Biochemist: The target is the IFT140 first beta-propeller domain-containing protein from Percomorphaceae, possibly just one domain of it.

Target sequence: MAVYFDHPIDAPESSGAPIQLTWHPVSPVLAVASSSPSSGGTVDVYMQQGDFVEKCHLERSYQPTVVHWHPTKPVLAVGWGNGEVILLTYPSGDHTALPNTHSVSCTLLKWSGLGSRLVTGDQVKTRFESHRSRL

Starting nanobody, numbered sequentially like the target: QVKLQQSGGGLVQPGGSLRLSCAASESITRKFVMGWYRQAPGNQRELVATITSKGITSYADSVKGRFTISRDNAKNTVYLQMNNLEPGDTAVYYCNLKIYFGILNREVYWGQGTQVTVSS

The two are predicted to dock like this:
Amino acid sequence: MAVYFDHPIDAPESSGAPIQLTWHPVSPVLAVASSSPSSGGTVDVYMQQGDFVEKCHLERSYQPTVVHWHPTKPVLAVGWGNGEVILLTYPSGDHTALPNTHSVSCTLLKWSGLGSRLVTGDQVKTRFESHRSRL
Amino acid sequence: QVKLQQSGGGLVQPGGSLRLSCAASESITRKFVMGWYRQAPGNQRELVATITSKGITSYADSVKGRFTISRDNAKNTVYLQMNNLEPGDTAVYYCNLKIYFGILNREVYWGQGTQVTVSS
Repeated sequence: MAVYFDHPIDAPESSGAPIQLTWHPVSPVLAVASSSPSSGGTVDVYMQQGDFVEKCHLERSYQPTVVHWHPTKPVLAVGWGNGEVILLTYPSGDHTALPNTHSVSCTLLKWSGLGSRLVTGDQVKTRFESHRSRL
Repeated sequence: QVKLQQSGGGLVQPGGSLRLSCAASESITRKFVMGWYRQAPGNQRELVATITSKGITSYADSVKGRFTISRDNAKNTVYLQMNNLEPGDTAVYYCNLKIYFGILNREVYWGQGTQVTVSS
């Protein structure tokens, strides 16, 4: 059941607007990236009936720019406007910033089809990183 | 409509402490995130700390270990205990409340702002 794709977007100018949403390809879990000119941005995670997963709330002074779920594991990669890349694990909320990513907005981010690698990019360079989950 | 009333703040010497308060005008039964932002002159507003309706906290790296966010649910009030204050903590501090009405709908409220000044 696709519960939330038809839901209207009513956010006021100051409340932060959703900019991207993505379903996990095999789990009924939705990630929503939102931004606001006045307060940076958030990433939130919801289960299939809209249940907000509070542990997974990420909030930063800069905006999220791109998100992508790992193809099989419950790990979301999040690119940010300051170039940071964060891996967020559902449902625990554990998160880790990848080292030495980007110094400008991270605008490209994608897992390989098997999830063994993550590619990230900005307007200047592309980074190619191995995901630790080869374990 | 929820109103956020801030109190606390003021002038303090380096190494001192202050506690900020932010009272919501009514109980919030939906899921929410409350937090504190700050803005120094010439800078963008930056996140300081957040607390969720279940009490899950998060802090900016610059304040971790020195600041503590907490909530008194009976009073609908969030506190920011600021210890070992530094001149770099000088800013206007704003309380923020996000109330979640589903995936794409949320209401955002701001407090009026409270000046914190750290100087000798």

Structural biologist: All structures and binding outcomes here are computed, not measured in an assay.

Biochemist: The binder's R106, in CDR3, hydrogen-bonds to target T42 and forms a salt bridge with target D44. Is the R106S variant a predicted improvement over the starting design?

Structural biologist: No, it's a step backward. Serine hydrogen-bonds to the backbone of target G16 instead, the pose shifts, and binder K31, I103 and V108 lose contacts. Arginine's reach and positive charge probably help anchor the loop.

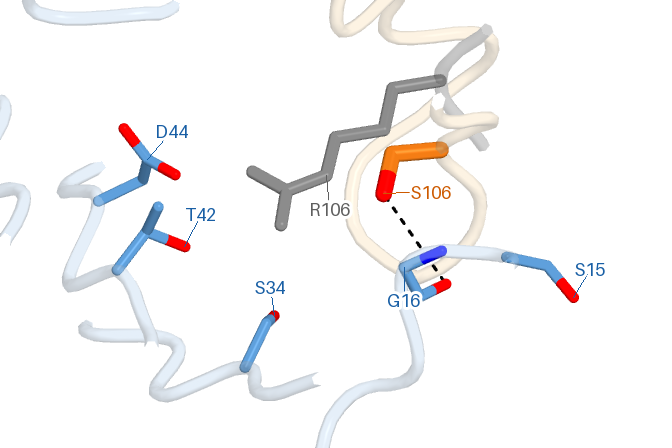
R106S near target T42, D44 and G16, with the old side chain gray, the new one orange and target residues blue. These views use one predicted model apiece and draw its polar contacts as dashes; the discussion ignores those that don't recur across predictions.

Biochemist: In CDR1, K31 hydrogen-bonds to the backbone of target F52 and lies against F52 and E54, while V33 touches target F52 and H57. Is K31T with V33Q predicted to strengthen or weaken binding?

Structural biologist: To weaken it greatly, with no reliable pose. Shortening the lysine and putting a polar amide against aromatic rings could both hurt, but I can't separate their effects.

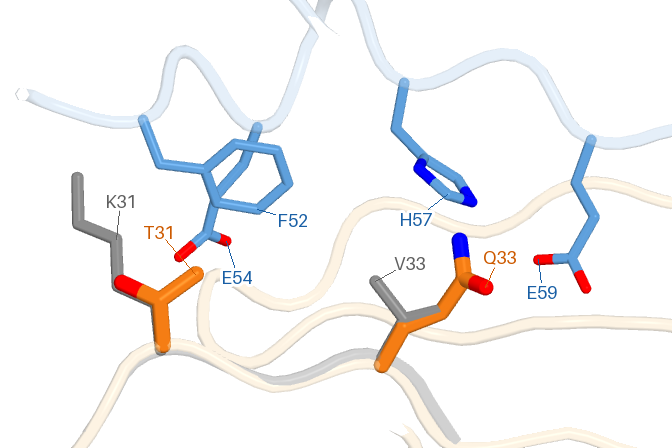
K31T and V33Q laid onto the earlier pose, near target F52, E54 and H57.

Biochemist: T52 in CDR2 hydrogen-bonds to target E54 and rests against it. L104 in CDR3 contacts target I9, P18, L21 and V32. Does T52A with L104M retain less predicted affinity than the running best?

Structural biologist: Yes, it retains less. Alanine still touches target E54 but has no hydroxyl to bond with it, and methionine settles against target F5, P18 and L21. The missing hydrogen bond is a plausible cause, though either edit could be responsible.

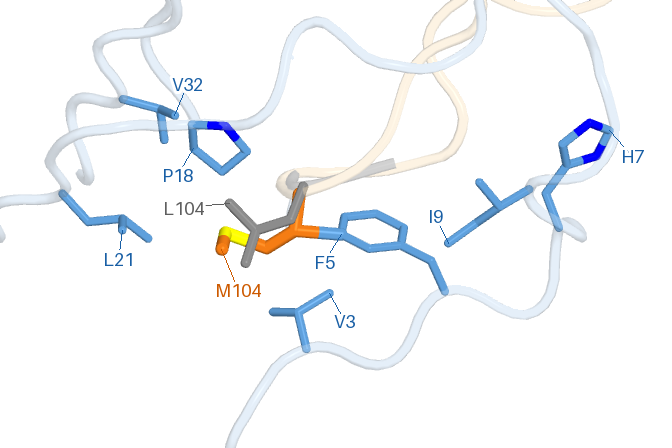
L104M among target F5, I9, P18, L21 and V32.

Biochemist: K98 in CDR3 leans on target T42 and makes a salt bridge with target E59. Could K98D give the binder a tighter modelled hold?

Structural biologist: No, a far looser one, and its placement becomes uncertain. Aspartate would present a negative charge to target E59, likely turning attraction into repulsion.

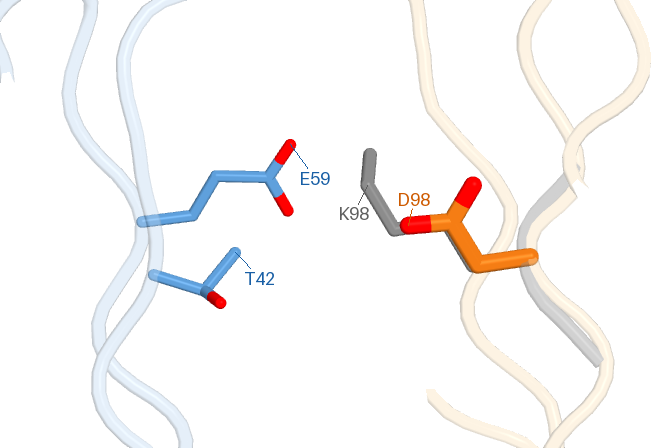
K98D laid onto the earlier pose, beside target T42 and E59.

Biochemist: Back to the binder's L104, lying against target I9, P18, L21 and V32. Is L104G a predicted improvement over the running best?

Structural biologist: Yes, and it becomes the running best. Glycine only grazes target Y46, while binder Y100 gains packing against that ring. Binder I103 loses its backbone hydrogen bond to Y46, and binder V108 leaves target S15. Given how much contact disappears, I suspect glycine's flexibility lets CDR3 settle more comfortably.

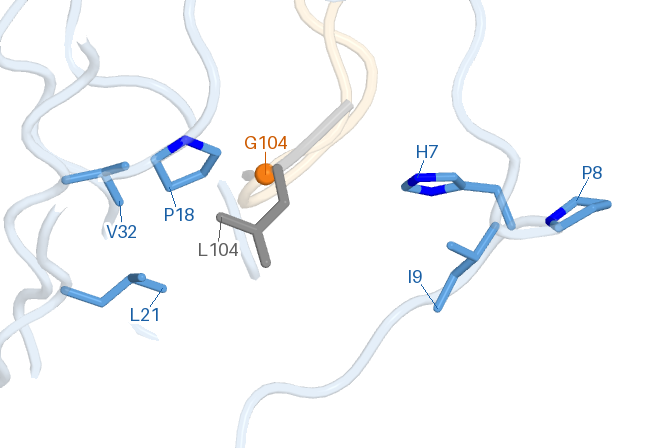
L104G with target I9, P18, L21 and V32.

Biochemist: T50 in CDR2 just brushes target E59. Is T50N predicted to strengthen or weaken binding?

Structural biologist: To weaken it. Asparagine does gain a hydrogen bond to target E59, so the contacts don't explain the loss.

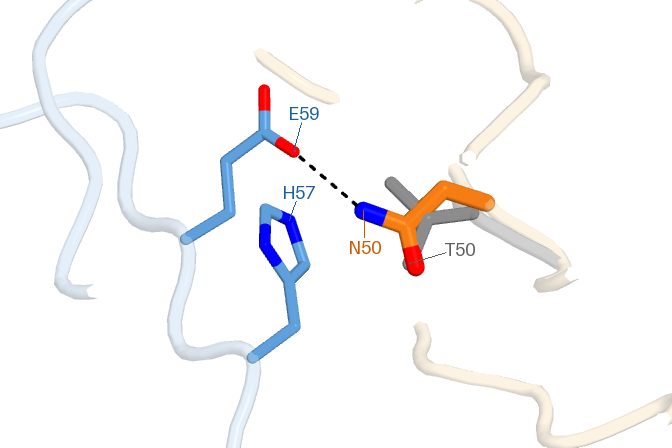
T50N near target H57 and E59, with the old binder laid onto the new pose.

Biochemist: The binder's K54, in CDR2, touches target E54 and makes a backbone hydrogen bond with it. E107 in CDR3 has no lasting target contact. Does K54E with E107P retain less predicted affinity?

Structural biologist: No, it holds more, and both edits join L104G in the running best. Binder E54 keeps the packing and backbone bond, despite bringing a like charge close to target E54. P107 lightly touches target S15. Proline might steady the loop, but the contacts don't account for the gain, and neither edit is tested alone.

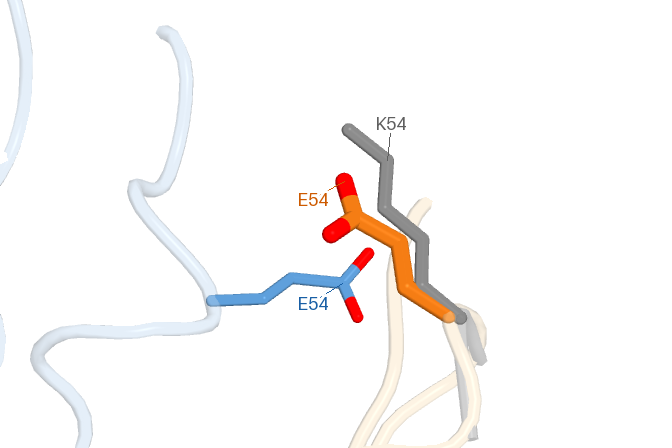
K54E beside target E54.

Biochemist: In CDR3, N96 skims target E59, and G102 skims target Y46 and G50. Could N96I with G102S tighten the modelled hold?

Structural biologist: No, it's much looser. Isoleucine makes no consistent contact, and serine just reaches target E54. The pose moves, separating binder L47 from target R60 and binder K98 from target T42. Either edit may distort CDR3, since glycine allows backbone angles that serine disfavors and isoleucine replaces a polar group at the loop's base.

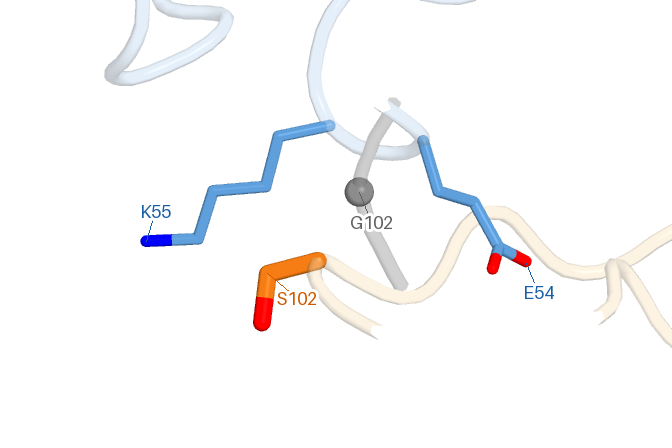
G102S near target E54 and K55, with the old binder laid onto the new pose.

Biochemist: The binder's G104 now has only faint contact with target F5 and H7. Is G104D a predicted improvement?

Structural biologist: No, it's a large step backward, without a trustworthy pose. Aspartate may restrict the loop while bringing a charge toward a largely nonpolar patch.

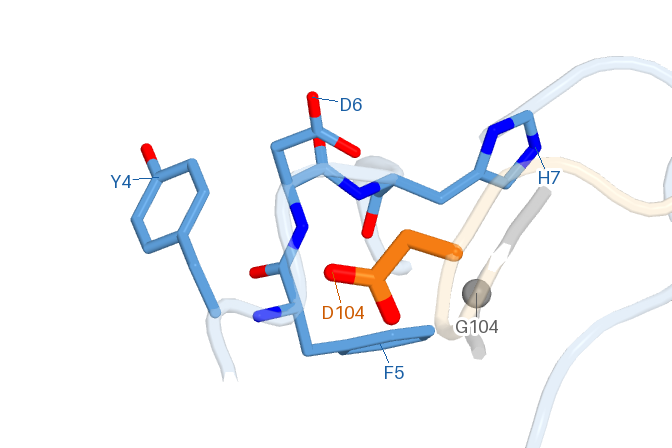
G104D laid onto the earlier pose, near target F5, D6 and H7.

Biochemist: Binder K31 still bonds to the backbone of target F52 and lies against F52 and E54. Is K31A predicted to strengthen or weaken binding?

Structural biologist: To weaken it. Alanine keeps no steady contact, the pose shifts, and binder K98 comes away from target T42. Lysine's long side chain probably helps fix the binder's orientation, which also fits the earlier variant containing K31T.

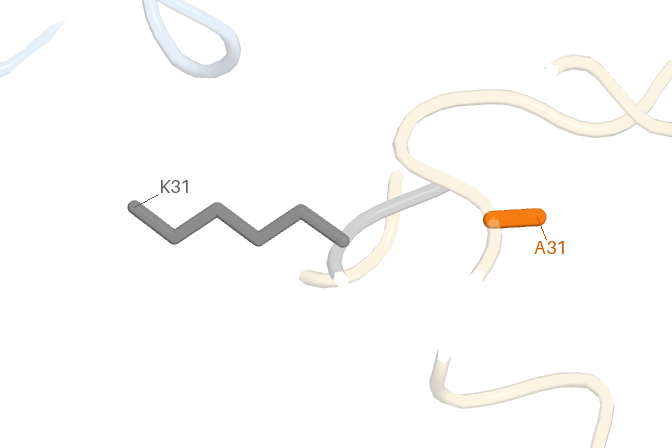
K31A, with the old binder laid onto the new pose and no target residue close enough to draw.

Biochemist: Y100 in CDR3 hydrogen-bonds to target D44 and H57 and packs against target D44, Y46 and F52. Does Y100S retain less predicted affinity?

Structural biologist: Yes, less. Serine keeps only the contact with target F52, although binder R106 gains packing on target T42. Tyrosine seems suited here because its ring meets aromatic neighbors while carrying a hydroxyl out to partners that serine cannot reach.

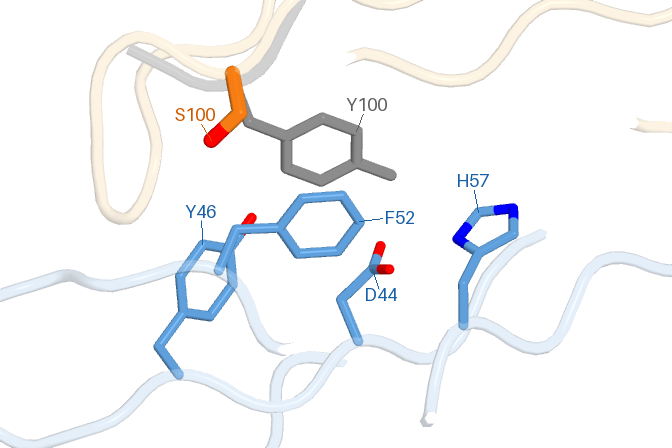
Y100S among target D44, Y46, F52 and H57.

Biochemist: V108 in CDR3 now rests on target S14. Could V108T tighten the modelled hold?

Structural biologist: No, the hold stays similar, so valine stays. T108 makes a backbone-to-backbone hydrogen bond with target E13. The two side chains have similar shapes, and this spot appears to accept either.

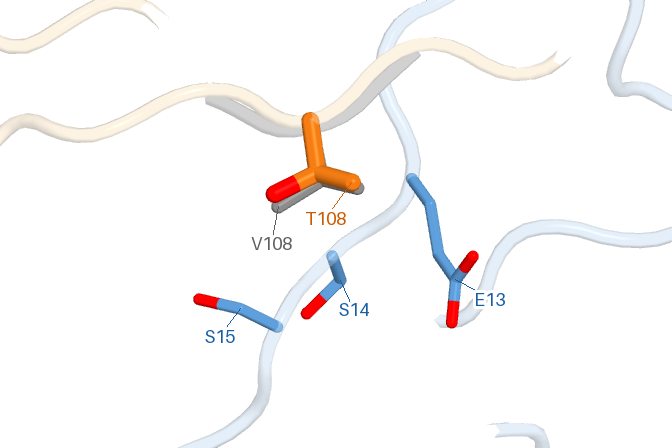
V108T beside target E13, S14 and S15.

Biochemist: Binder T52 bonds to target E54, and binder Y100 sits among target D44, Y46, F52 and H57. Is T52H with Y100L a predicted improvement?

Structural biologist: No, it's far behind, and no dependable pose emerges. Leucine lacks tyrosine's ring and hydroxyl, and histidine may be too bulky for threonine's place. The share due to each is unclear.

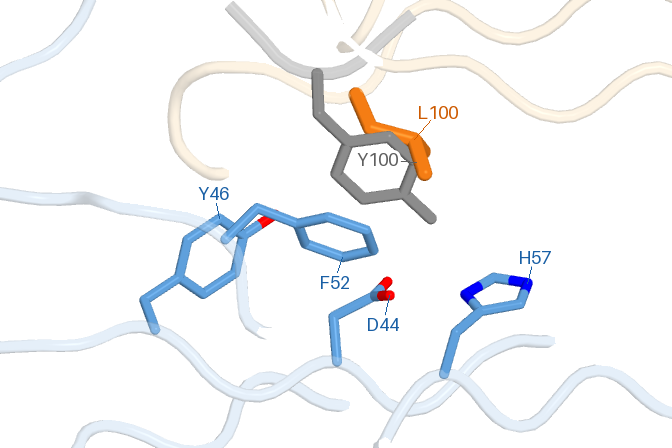
Y100L with target D44, Y46, F52 and H57.

Biochemist: Binder K98 pairs with target E59 and touches T42, while binder Y100 has those same aromatic and polar partners. Is K98H with Y100G predicted to strengthen or weaken binding?

Structural biologist: To weaken it sharply, again leaving the pose in doubt. Histidine is shorter than lysine and mostly uncharged, and glycine removes the ring altogether. Both positions suffer when edited alone, so both may contribute.

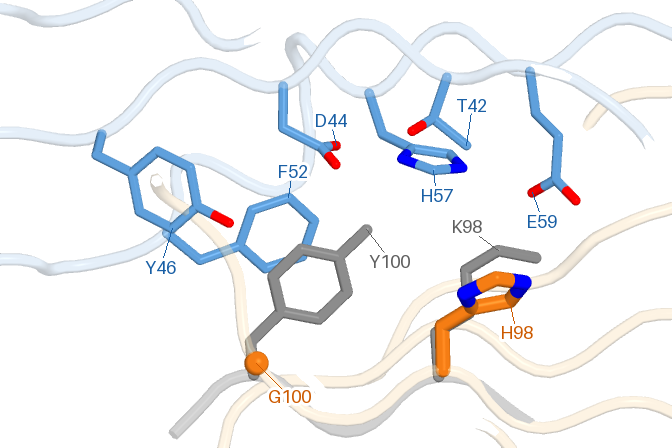
K98H and Y100G laid onto the earlier pose, near target T42, D44, Y46, F52 and E59.

Biochemist: F32 in CDR1 makes glancing contact with target E54. Does F32Y retain less predicted affinity?

Structural biologist: No, about the same, and it isn't carried forward. Tyrosine has no persistent target contact, so the added hydroxyl presumably has little to do.

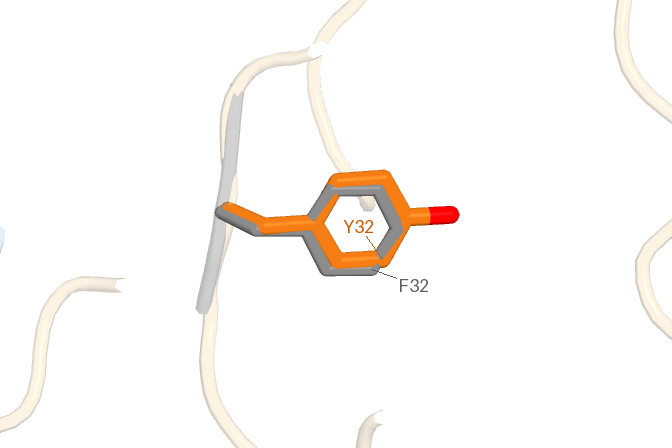
F32Y, with no target residue close enough to draw.

Biochemist: S53 in CDR2 hydrogen-bonds to target E54 through both backbone and side chain. Could S53K tighten the modelled hold?

Structural biologist: No, it stays similar, and serine remains. Lysine hardly touches target E54. Perhaps general charge attraction offsets the lost bonds, or the neighboring binder residues hold that glutamate well enough.

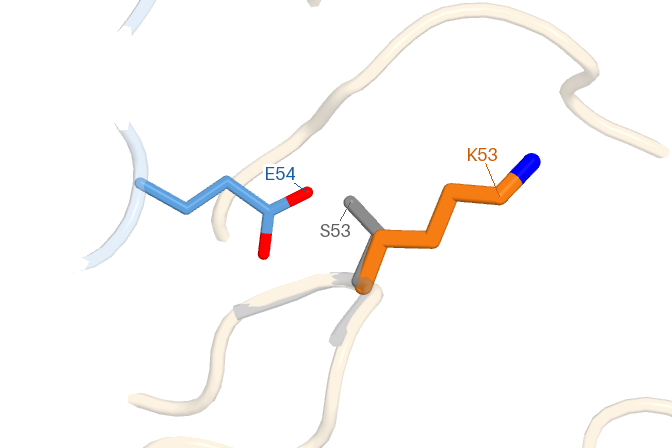
S53K beside target E54.

Biochemist: Binder T50 brushes target E59, and binder G104 brushes target F5 and H7. Is T50P with G104S a predicted improvement?

Structural biologist: No, it's a step backward. Proline still grazes target E59, serine has no stable contact, and binder K98 loses its packing on target T42. Proline could disturb the backbone, or serine could restrict CDR3; this pair can't tell us which.

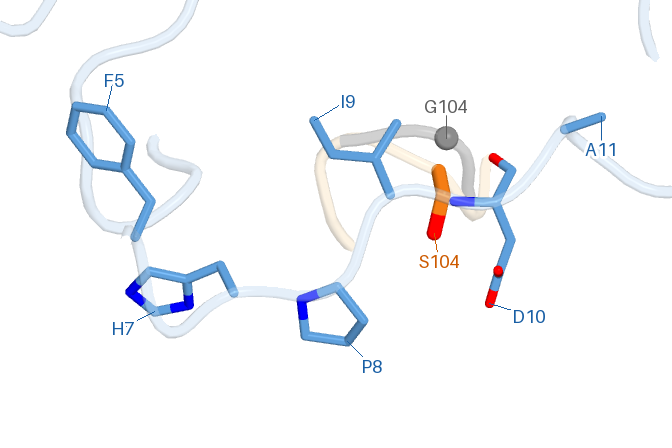
G104S near target F5, H7 and I9.

Biochemist: Which design comes out best overall?

Structural biologist: The one carrying K54E, L104G and E107P. Its predicted binding is far better than the start's, and its interface is modelled with confidence.

Final sequence: QVKLQQSGGGLVQPGGSLRLSCAASESITRKFVMGWYRQAPGNQRELVATITSEGITSYADSVKGRFTISRDNAKNTVYLQMNNLEPGDTAVYYCNLKIYFGIGNRPVYWGQGTQVTVSS

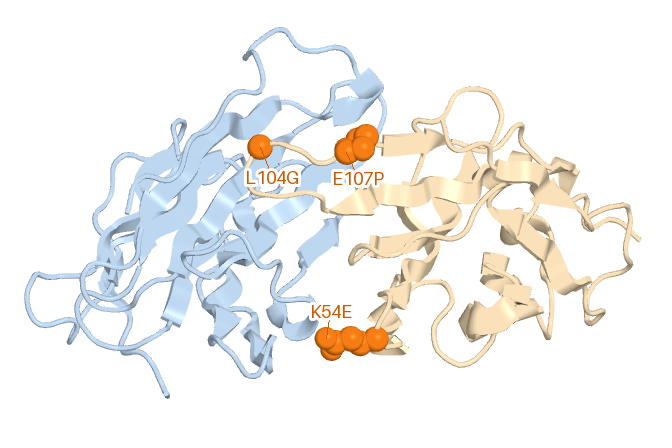
The final complex, with the target pale blue, the binder pale orange and side chains that differ from the start as orange spheres.

Biochemist: So what does this target want from a binder?

Structural biologist: The predictions favor long, positive side chains at binder 98 and 106, paired with target E59 and D44, and a tyrosine at binder 100 linking target D44, Y46, F52 and H57. They also favor lysine at binder 31, reaching the backbone of target F52.

Around that core, the best model has nonpolar V33 against target F52 and H57, nonpolar I103 against target L30 and Y46, and small, polar T52 bonded to target E54, though none of these is edited alone. Framework Y37, L47 and W110 add untested contacts around target S39 and E59 to S61.

Glycine is preferred at binder 104 and threonine at 50, while E54 and P107 are supported only as a pair. Binder 32, 53 and 108 tolerate the substitutions tried. The predictions argue against acidic residues at 98 or 104, against shortening 31, 100 or 106, and against assuming that an extra hydrogen bond or more hydrophobic contact means a tighter hold.